The surface covered by this nanobody is largely helical: a hydrophobic patch bordered by acidic side chains, with a lysine on a loop to one side. It belongs to a DUF3572 domain-containing protein from Hyphomicrobiaceae. All structures and binding changes here are computed predictions, not observations.

Target sequence: MSRLKPERITSDNAEAIALEALGFLADDPQRLSRFLSLTGMEPVHLRATAKTREFQDAVLEYMLGDESLLLMFCQDAGIDPMAIASAHALLNGNR

Starting nanobody: QVQLQESGGGLVQPGGSLRLSCAASGRTPRHQAMGWFRQAPGKGREFVASIYRVIGLPDYTDSVKGRFTISRDNAKNTMYLQMNNLKPEDTATYYCARPRRFAPPGSVDGVDHWGQGTQVTVSS

Folding the sequences together gives this model.
């Protein structure tokens, strides 16, 4: 099985992972609404902020905080959940 | 198995416009980006524009910003590149491309599948 593993994560992968995770959230209106509500983000600002490191970090942090959602995304995407944690760490690495 | 078919290329004068289409057949990842690349004679392929399937978020190489617009019609599984104010420097074969899952959409090395290409020639 060819899963994306944590040791292959770079800052470019991390962005792509975050944006594909956002796509997964946006594909279901209830998932998206809950994400926006819990992060305090207005839908109109998604486009303006989606490419920022802070937003991408927030998407991955949200996913990591909900094990059921995380595992659902990772099974669908063919990615190791530890790779999500690695991507989050990279986006958050200046802290 | 994915197939990508470009159309809409042609000969146009400087300042003119063209609209390229990329029809995808077969299975495509729902949340992945798709992109346009181009190759001028004697040069490597370079990134032009990308868009994510669900969330959009168009991205462009600097030389085409403000002149080119990428868009999608997900129902038709089709991506478009509207090219306005064309310049001789835009002359190239234009390819649509599908990146591997989680590959950066602007990376040639990350492309999983290429279309056959459509020629755009900007000449007076």
């Amino acid at each position: 099985m060819s899963r994306l593993k944590p040791e292959r994560i770079t800052s470019d992968n991390a962005e792509a992972i975050a944006l594909e995770a956002l796509g997964f959230l946006a594909d279901d209106p209830q998932r998206l609404s809950r994400f926006l509500s819990l992060t305090g983000m207005e839908p109109v600002h998604l486009r303006a902020t989606a490419k920022t490191r802070e937003f991408q970090d927030a998407v991955l942090e949200y996913m990591l905080g909900d094990e059921s959602l995380l595992l659902m995304f990772c099974q669908d995407a063919g990615i190791d959940p530890m790779a999500i944690a690695s991507a989050h760490a990279l986006l958050n690495g200046n802290r | 198995q994915v197939q990508l078919q470009e159309s809409g290329g042609g000969l146009v004068q400087p300042g003119g416009s063209l609209r390229l289409s990329c029809a995808a057949s077969g299975r495509t990842p729902r949340h992945q980006a798709m992109g346009w690349f181009r190759q001028a004679p004697g040069k490597g392929r370079e990134f032009v524009a990308s868009i994510y399937r669900v969330i959009g978020l168009p991205d462009y190489t600097d030389s085409v910003k403000g002149r080119f617009t990428i868009s999608r019609d997900n129902a038709k599984n089709t991506m478009y590149l509207q090219m306005n104010n064309l310049k001789p420097e835009d002359t190239a074969t234009y390819y649509c491309a599908r990146p591997r899952r989680f590959a950066p959409p602007g990376s040639v090395d990350g492309v999983d599948h290429w279309g056959q290409g459509t020629q755009v020639t900007v000449s007076s």

Numbering runs sequentially along each chain. Each variant edits the template, the best binder so far.

With aspartate 59 to alanine, arginine 101 to lysine and phenylalanine 102 to aspartate, the binder is predicted to bind far less avidly. In the template, Asp59 and Arg101 form salt bridges with target Lys51 and Glu20, respectively, while Phe102 rests against target Leu4, Ile17, Phe73 and Ile79. The variant has no reliable pose; losing a bridge and putting charge into a greasy site could both contribute.

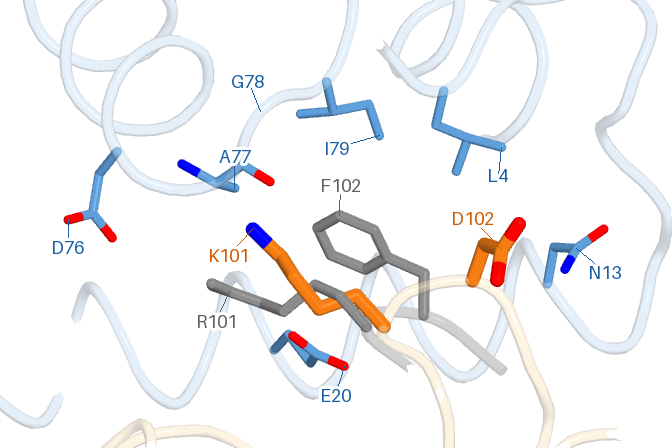
Phenylalanine 102 to aspartate and arginine 101 to lysine, overlaid on the template pose near target Leu4 and Glu20, with old side chains gray, new ones orange and target residues blue. Each close-up shows one of several predicted models, with close polar atoms joined by dashes; the text goes by what most predictions agree on, which may be fewer bonds.

Next come glutamine 32 to asparagine, valine 54 to proline and phenylalanine 102 to tryptophan. Predicted outcome: a large loss of affinity. Binder Val54 lies against target Gly23 and Ala26. Proline may distort its loop, CDR2, though the new contacts are uncertain.

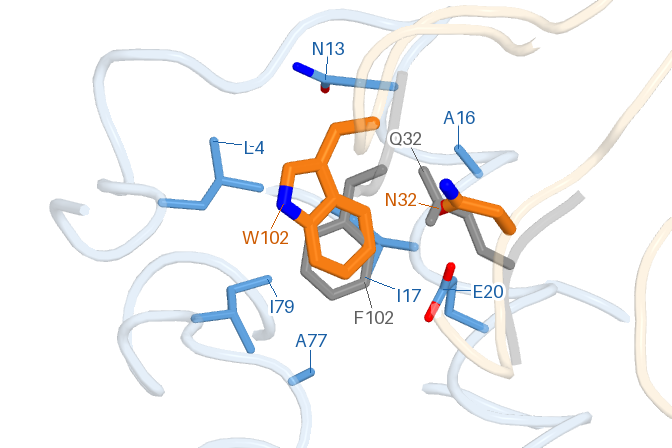
Phenylalanine 102 to tryptophan and glutamine 32 to asparagine, near target Ile17 and Glu20.

If tyrosine 52, phenylalanine 102 and proline 104 all change to arginine, the template is expected to remain much the better binder. Its Tyr52 covers target Leu19, and its Pro104 meets target Asp12. No dependable pose emerges, suggesting that positive charge cannot simply replace packing, even near acidic residues.

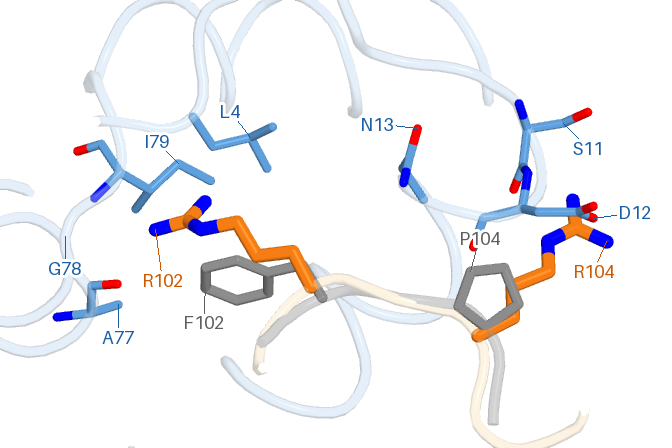
Phenylalanine 102 and proline 104 to arginine, overlaid on the template pose near target Asp12 and Asn13.

Think of glutamine 32 to lysine, isoleucine 55 to leucine and proline 58 to tryptophan as a large predicted downgrade. Binder Ile55 touches target Leu19 and Leu22, whereas the other two contribute little contact. Altered CDR2 shape is a possible cause, but the variant's placement is unresolved.

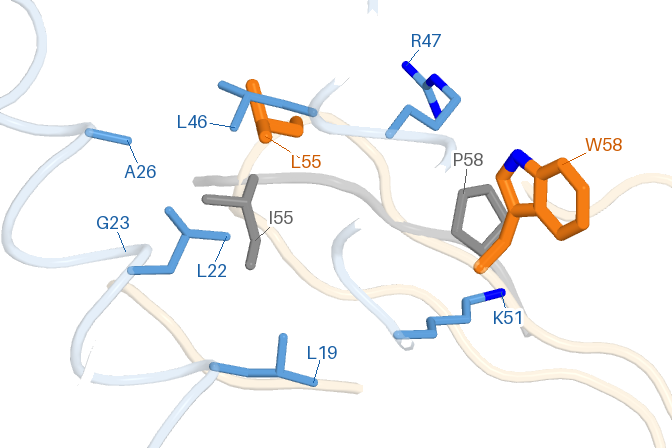
Isoleucine 55 to leucine and proline 58 to tryptophan, near target Leu22 and Lys51.

The variant with isoleucine 55 to phenylalanine, leucine 57 to valine and phenylalanine 102 to tyrosine seems, as modelled, to bind far less strongly. Binder Leu57 normally spans target Leu19, Arg47, Ala50 and Lys51. All three edits reshape hydrophobic contacts, and without a trustworthy pose none can be singled out.

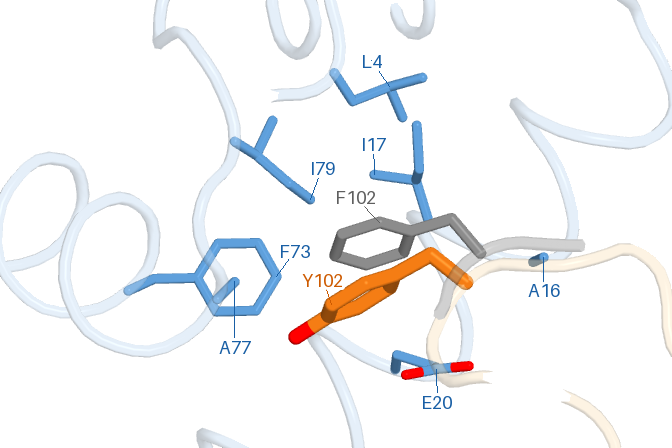
Phenylalanine 102 to tyrosine, near target Ile17 and Phe73.

With glutamine 32 to leucine, tyrosine 52 to glycine and valine 54 to glycine, predicted binding is much weaker. The variant cannot be placed reliably. The glycines remove side chains that cover target Leu19, Gly23 and Ala26, and probably loosen CDR2.

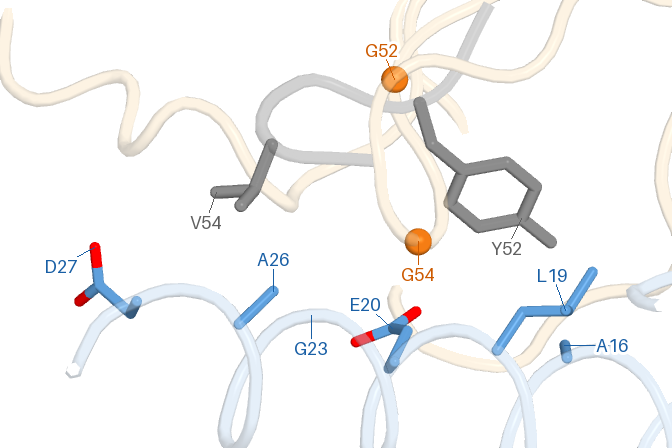
Valine 54 and tyrosine 52 to glycine, overlaid on the template pose near target Leu19 and Gly23.

For histidine 31 to methionine, valine 54 to tyrosine and proline 104 to asparagine, the prediction is a steep loss of affinity. Binder His31 lies over target Glu20, Gly23 and Phe24. The new pose is uncertain, but losing that ring or crowding the helix with tyrosine may spoil a close fit.

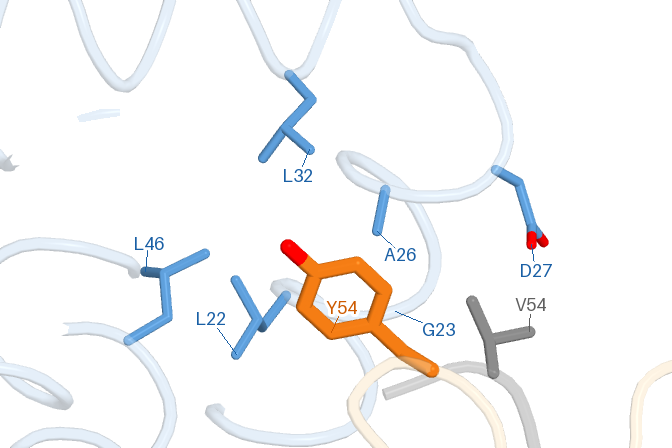
Valine 54 to tyrosine, near target Gly23 and Ala26.

If histidine 31 to tryptophan, phenylalanine 102 to tryptophan and proline 104 to tyrosine go ahead, the template keeps a wide predicted lead. Three residues facing the target helix from Asp12 to Phe24 grow together. Crowding is plausible, with no settled pose to confirm it.

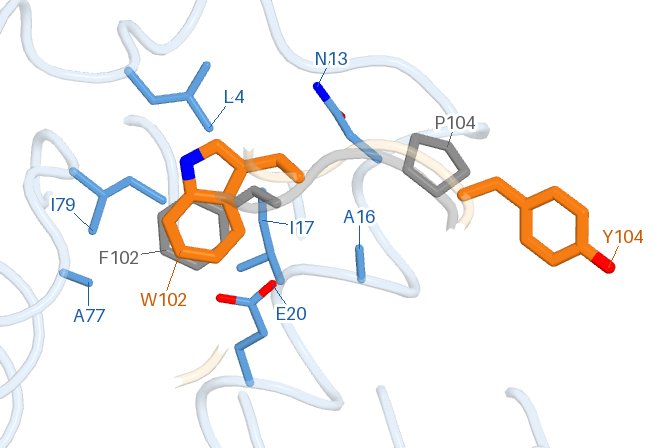
Phenylalanine 102 to tryptophan and proline 104 to tyrosine, near target Asn13 and Ile17.

Count arginine 30 to isoleucine, tyrosine 52 to arginine and alanine 103 to leucine as a severe computed downgrade. The edits remove salt bridges to target Asp27 and Asp76, replace the ring on Leu19 and add bulk near Ala16. The pose is too uncertain to separate these effects.

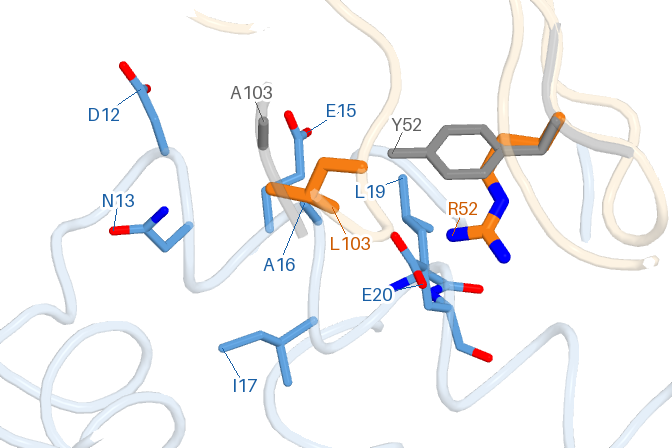
Tyrosine 52 to arginine and alanine 103 to leucine, overlaid on the template pose near target Ala16 and Leu19.

It seems that arginine 30 to glutamine with leucine 57 to isoleucine strengthens predicted binding. Binder Gln30 gives up both salt bridges and only grazes target Asp27, while binder Ile57 keeps just target Ala50 and Lys51. Binder His31 gains a hydrogen bond to the target's Gly23 backbone, which may compensate, though the contacts do not fully explain the gain. This variant becomes the template.

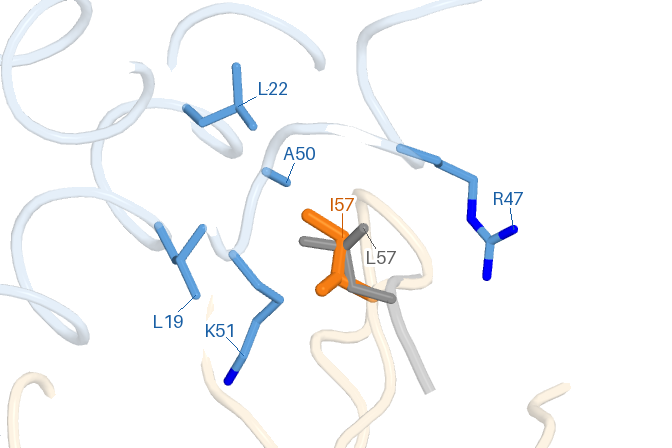
Leucine 57 to isoleucine, near target Ala50 and Lys51.

With isoleucine 55 to arginine and phenylalanine 102 to leucine, the binder is expected to bind far less avidly. No clear pose results. Arginine plausibly suits target Leu19 and Leu22 poorly, although the loss of the ring against target Phe73 is not tested separately.

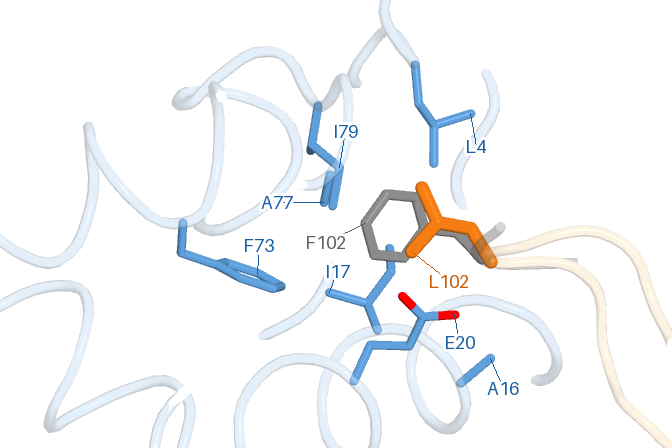
Phenylalanine 102 to leucine, near target Ile17 and Phe73.

Next are tyrosine 52 to leucine and alanine 103 to glycine. Predicted outcome: sharply lower affinity. Template Tyr52 now contacts target Leu19 and Glu20, and template Ala103 brushes target Asn13 and Ala16. Leucine may not replace a flat ring, and glycine may loosen CDR3, but the new contacts are unresolved.

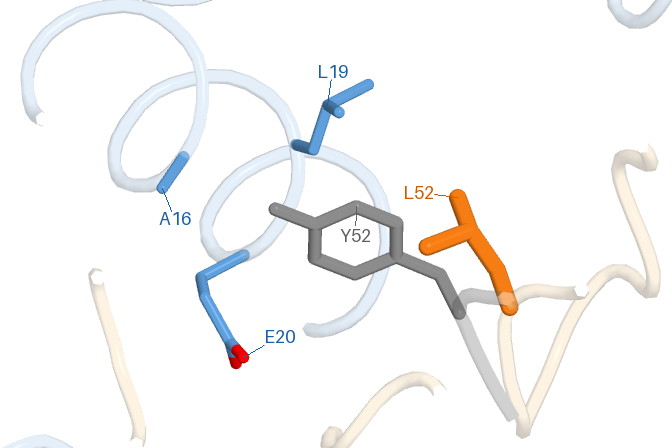
Tyrosine 52 to leucine, near target Leu19 and Glu20.

If histidine 31 to tyrosine, isoleucine 57 to leucine and proline 58 to threonine go ahead, the template is predicted to be outperformed. Binder Tyr31 keeps the histidine's packing and hydrogen-bonds to target Asp27 instead of Gly23. The restored Leu57 regains target Leu19 as binder Ile55 loses it, and Thr58 adds a backbone hydrogen bond with target Lys51. Any of these edits could help, and all three carry forward.

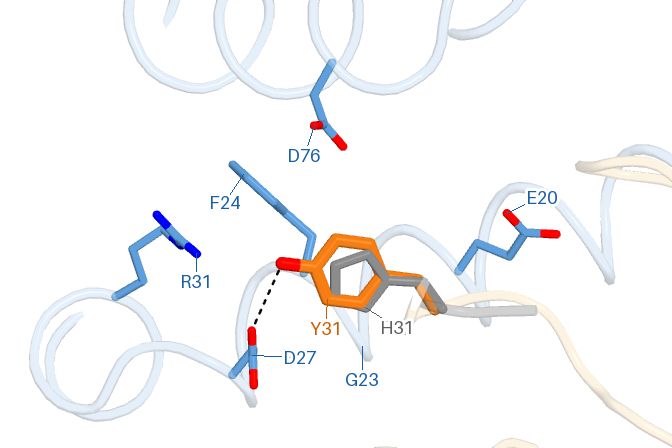
Histidine 31 to tyrosine, near target Phe24 and Asp27.

Think of tyrosine 31 to alanine with aspartate 59 to glutamate as a predicted downgrade. Binder Glu59 preserves the salt bridge to target Lys51, but Ala31 holds none of the ring's contacts with target Glu20, Gly23, Phe24 and Asp27. The missing ring is the likelier cause.

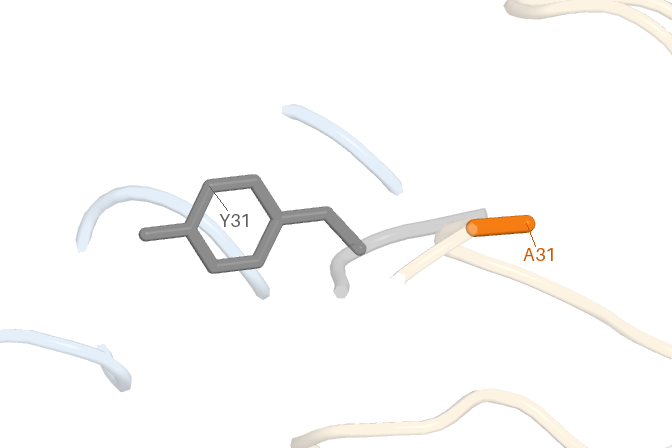
Tyrosine 31 to alanine, with the old binder overlaid on the new pose.

The variant with tyrosine 31 to arginine, valine 54 to methionine and isoleucine 55 to valine appears, by computation, to bind much less strongly. Binder Arg31 forms salt bridges with target Asp27 and Asp76 but approaches the target's own Arg31. Binder Met54 keeps valine's contacts, while Val55 loses a backbone hydrogen bond with target Arg47. Repulsion and that lost bond may outweigh the new bridges.

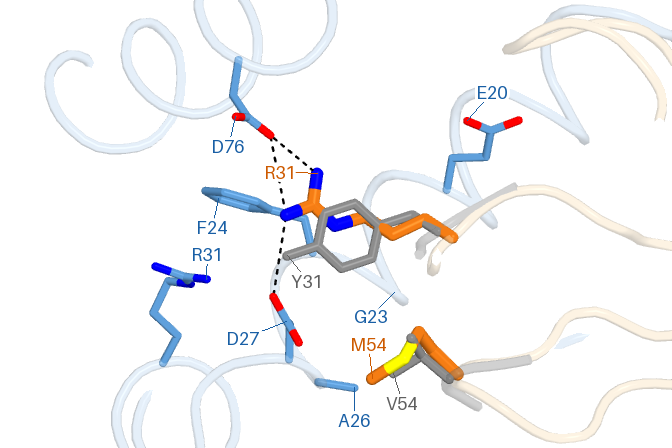
Tyrosine 31 to arginine and valine 54 to methionine, near target Asp27, Arg31 and Asp76.

With valine 54 to serine, phenylalanine 102 to glycine and glycine 106 to arginine, the binder is predicted to bind more avidly. Its Ser54 hydrogen-bonds to target Asp27, its Tyr31 leaves that residue for target Phe73 and the Asp76 backbone, and its Arg27 gains a salt bridge with target Asp76. Binder Gly102 loses the ring's packing but keeps backbone hydrogen bonds with target Asn13 and Glu20, while Arg106 makes no lasting contact. The rearrangement may repay the lost packing. This variant becomes the template.

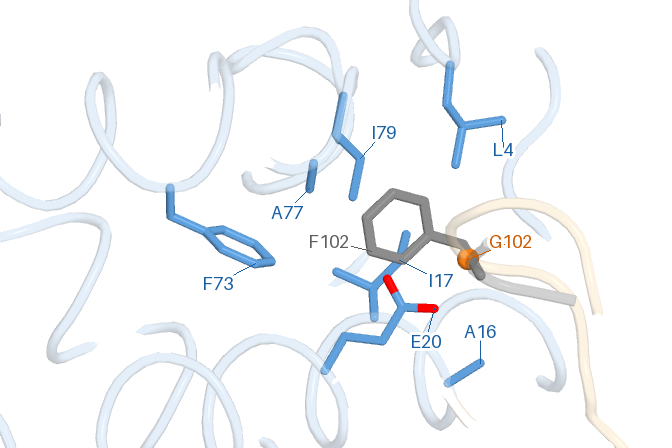
Phenylalanine 102 to glycine, near target Ile17, Glu20 and Phe73.

For tyrosine 52 to glutamate and arginine 101 to tyrosine, the prediction is a large loss of affinity. Template Arg101 now hydrogen-bonds to the backbone of target Ser2 and Gly78, which tyrosine is unlikely to reproduce. Glutamate would also put charge beside target Leu19, though the variant's pose is undetermined.

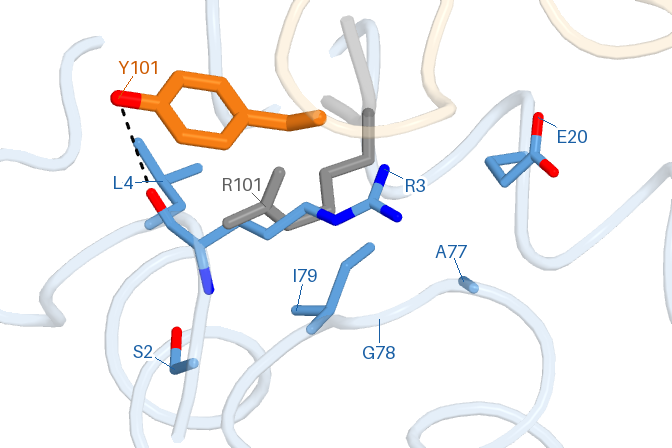
Arginine 101 to tyrosine, near target Ser2 and Gly78.

If tyrosine 52 to lysine, threonine 58 to serine and arginine 101 to histidine go ahead, the template remains by far the better predicted binder. No firm pose emerges. The ring on target Leu19 is gone again, and histidine is probably too short to reach target Ser2 and Gly78.

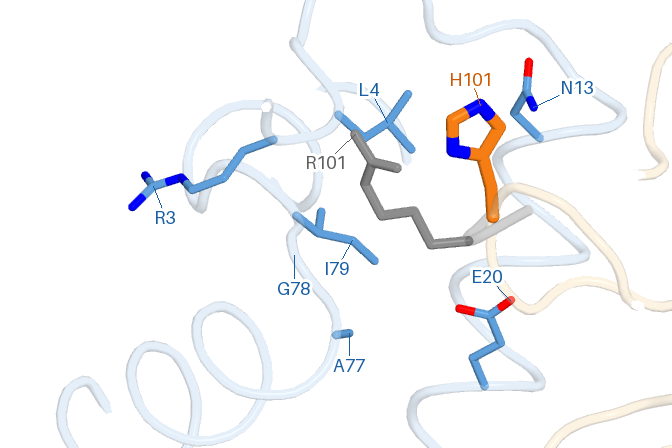
Arginine 101 to histidine, overlaid on the template pose near target Arg3 and Gly78.

The best design carries Gln30, Tyr31, Ser54, Thr58, Gly102 and Arg106. It is predicted to bind far better than the start, through a confidently modelled interface.

Final sequence: QVQLQESGGGLVQPGGSLRLSCAASGRTPQYQAMGWFRQAPGKGREFVASIYRSIGLTDYTDSVKGRFTISRDNAKNTMYLQMNNLKPEDTATYYCARPRRGAPPRSVDGVDHWGQGTQVTVSS

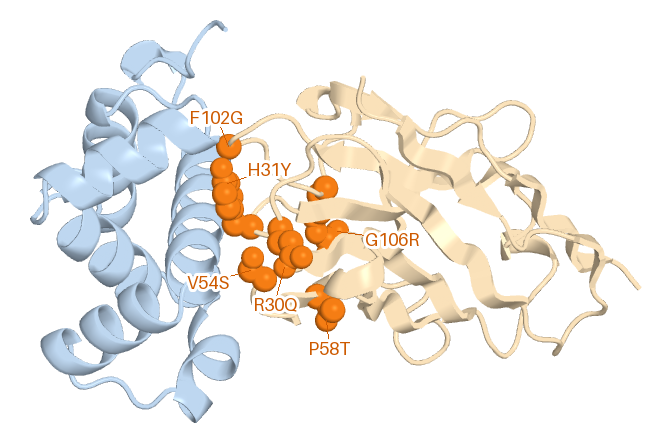
The final complex, with the target pale blue, the binder pale orange and side chains that differ from the start as orange spheres.

The predictions favor tyrosine at binder position 31, against target Gly23, Phe24 and Phe73, and at 52, against target Leu19. They favor keeping aliphatic Ile55 and Leu57 on target Leu22 and Leu19. Polar contacts surround this core: binder Arg27 with target Asp76, a small hydroxyl at 54 with target Asp27, binder Thr58 and Asp59 with target Lys51, and a long arginine at 101 with the target backbone. Position 102 can work through its backbone alone, at least alongside Ser54 and Arg106.

The predictions disfavor replacing binder Tyr52, Ile55 or Arg101, adding bulk at 54, putting alanine or arginine at 31, and placing charge or larger rings at 102. Every variant combines edits, so each single-position preference remains an inference.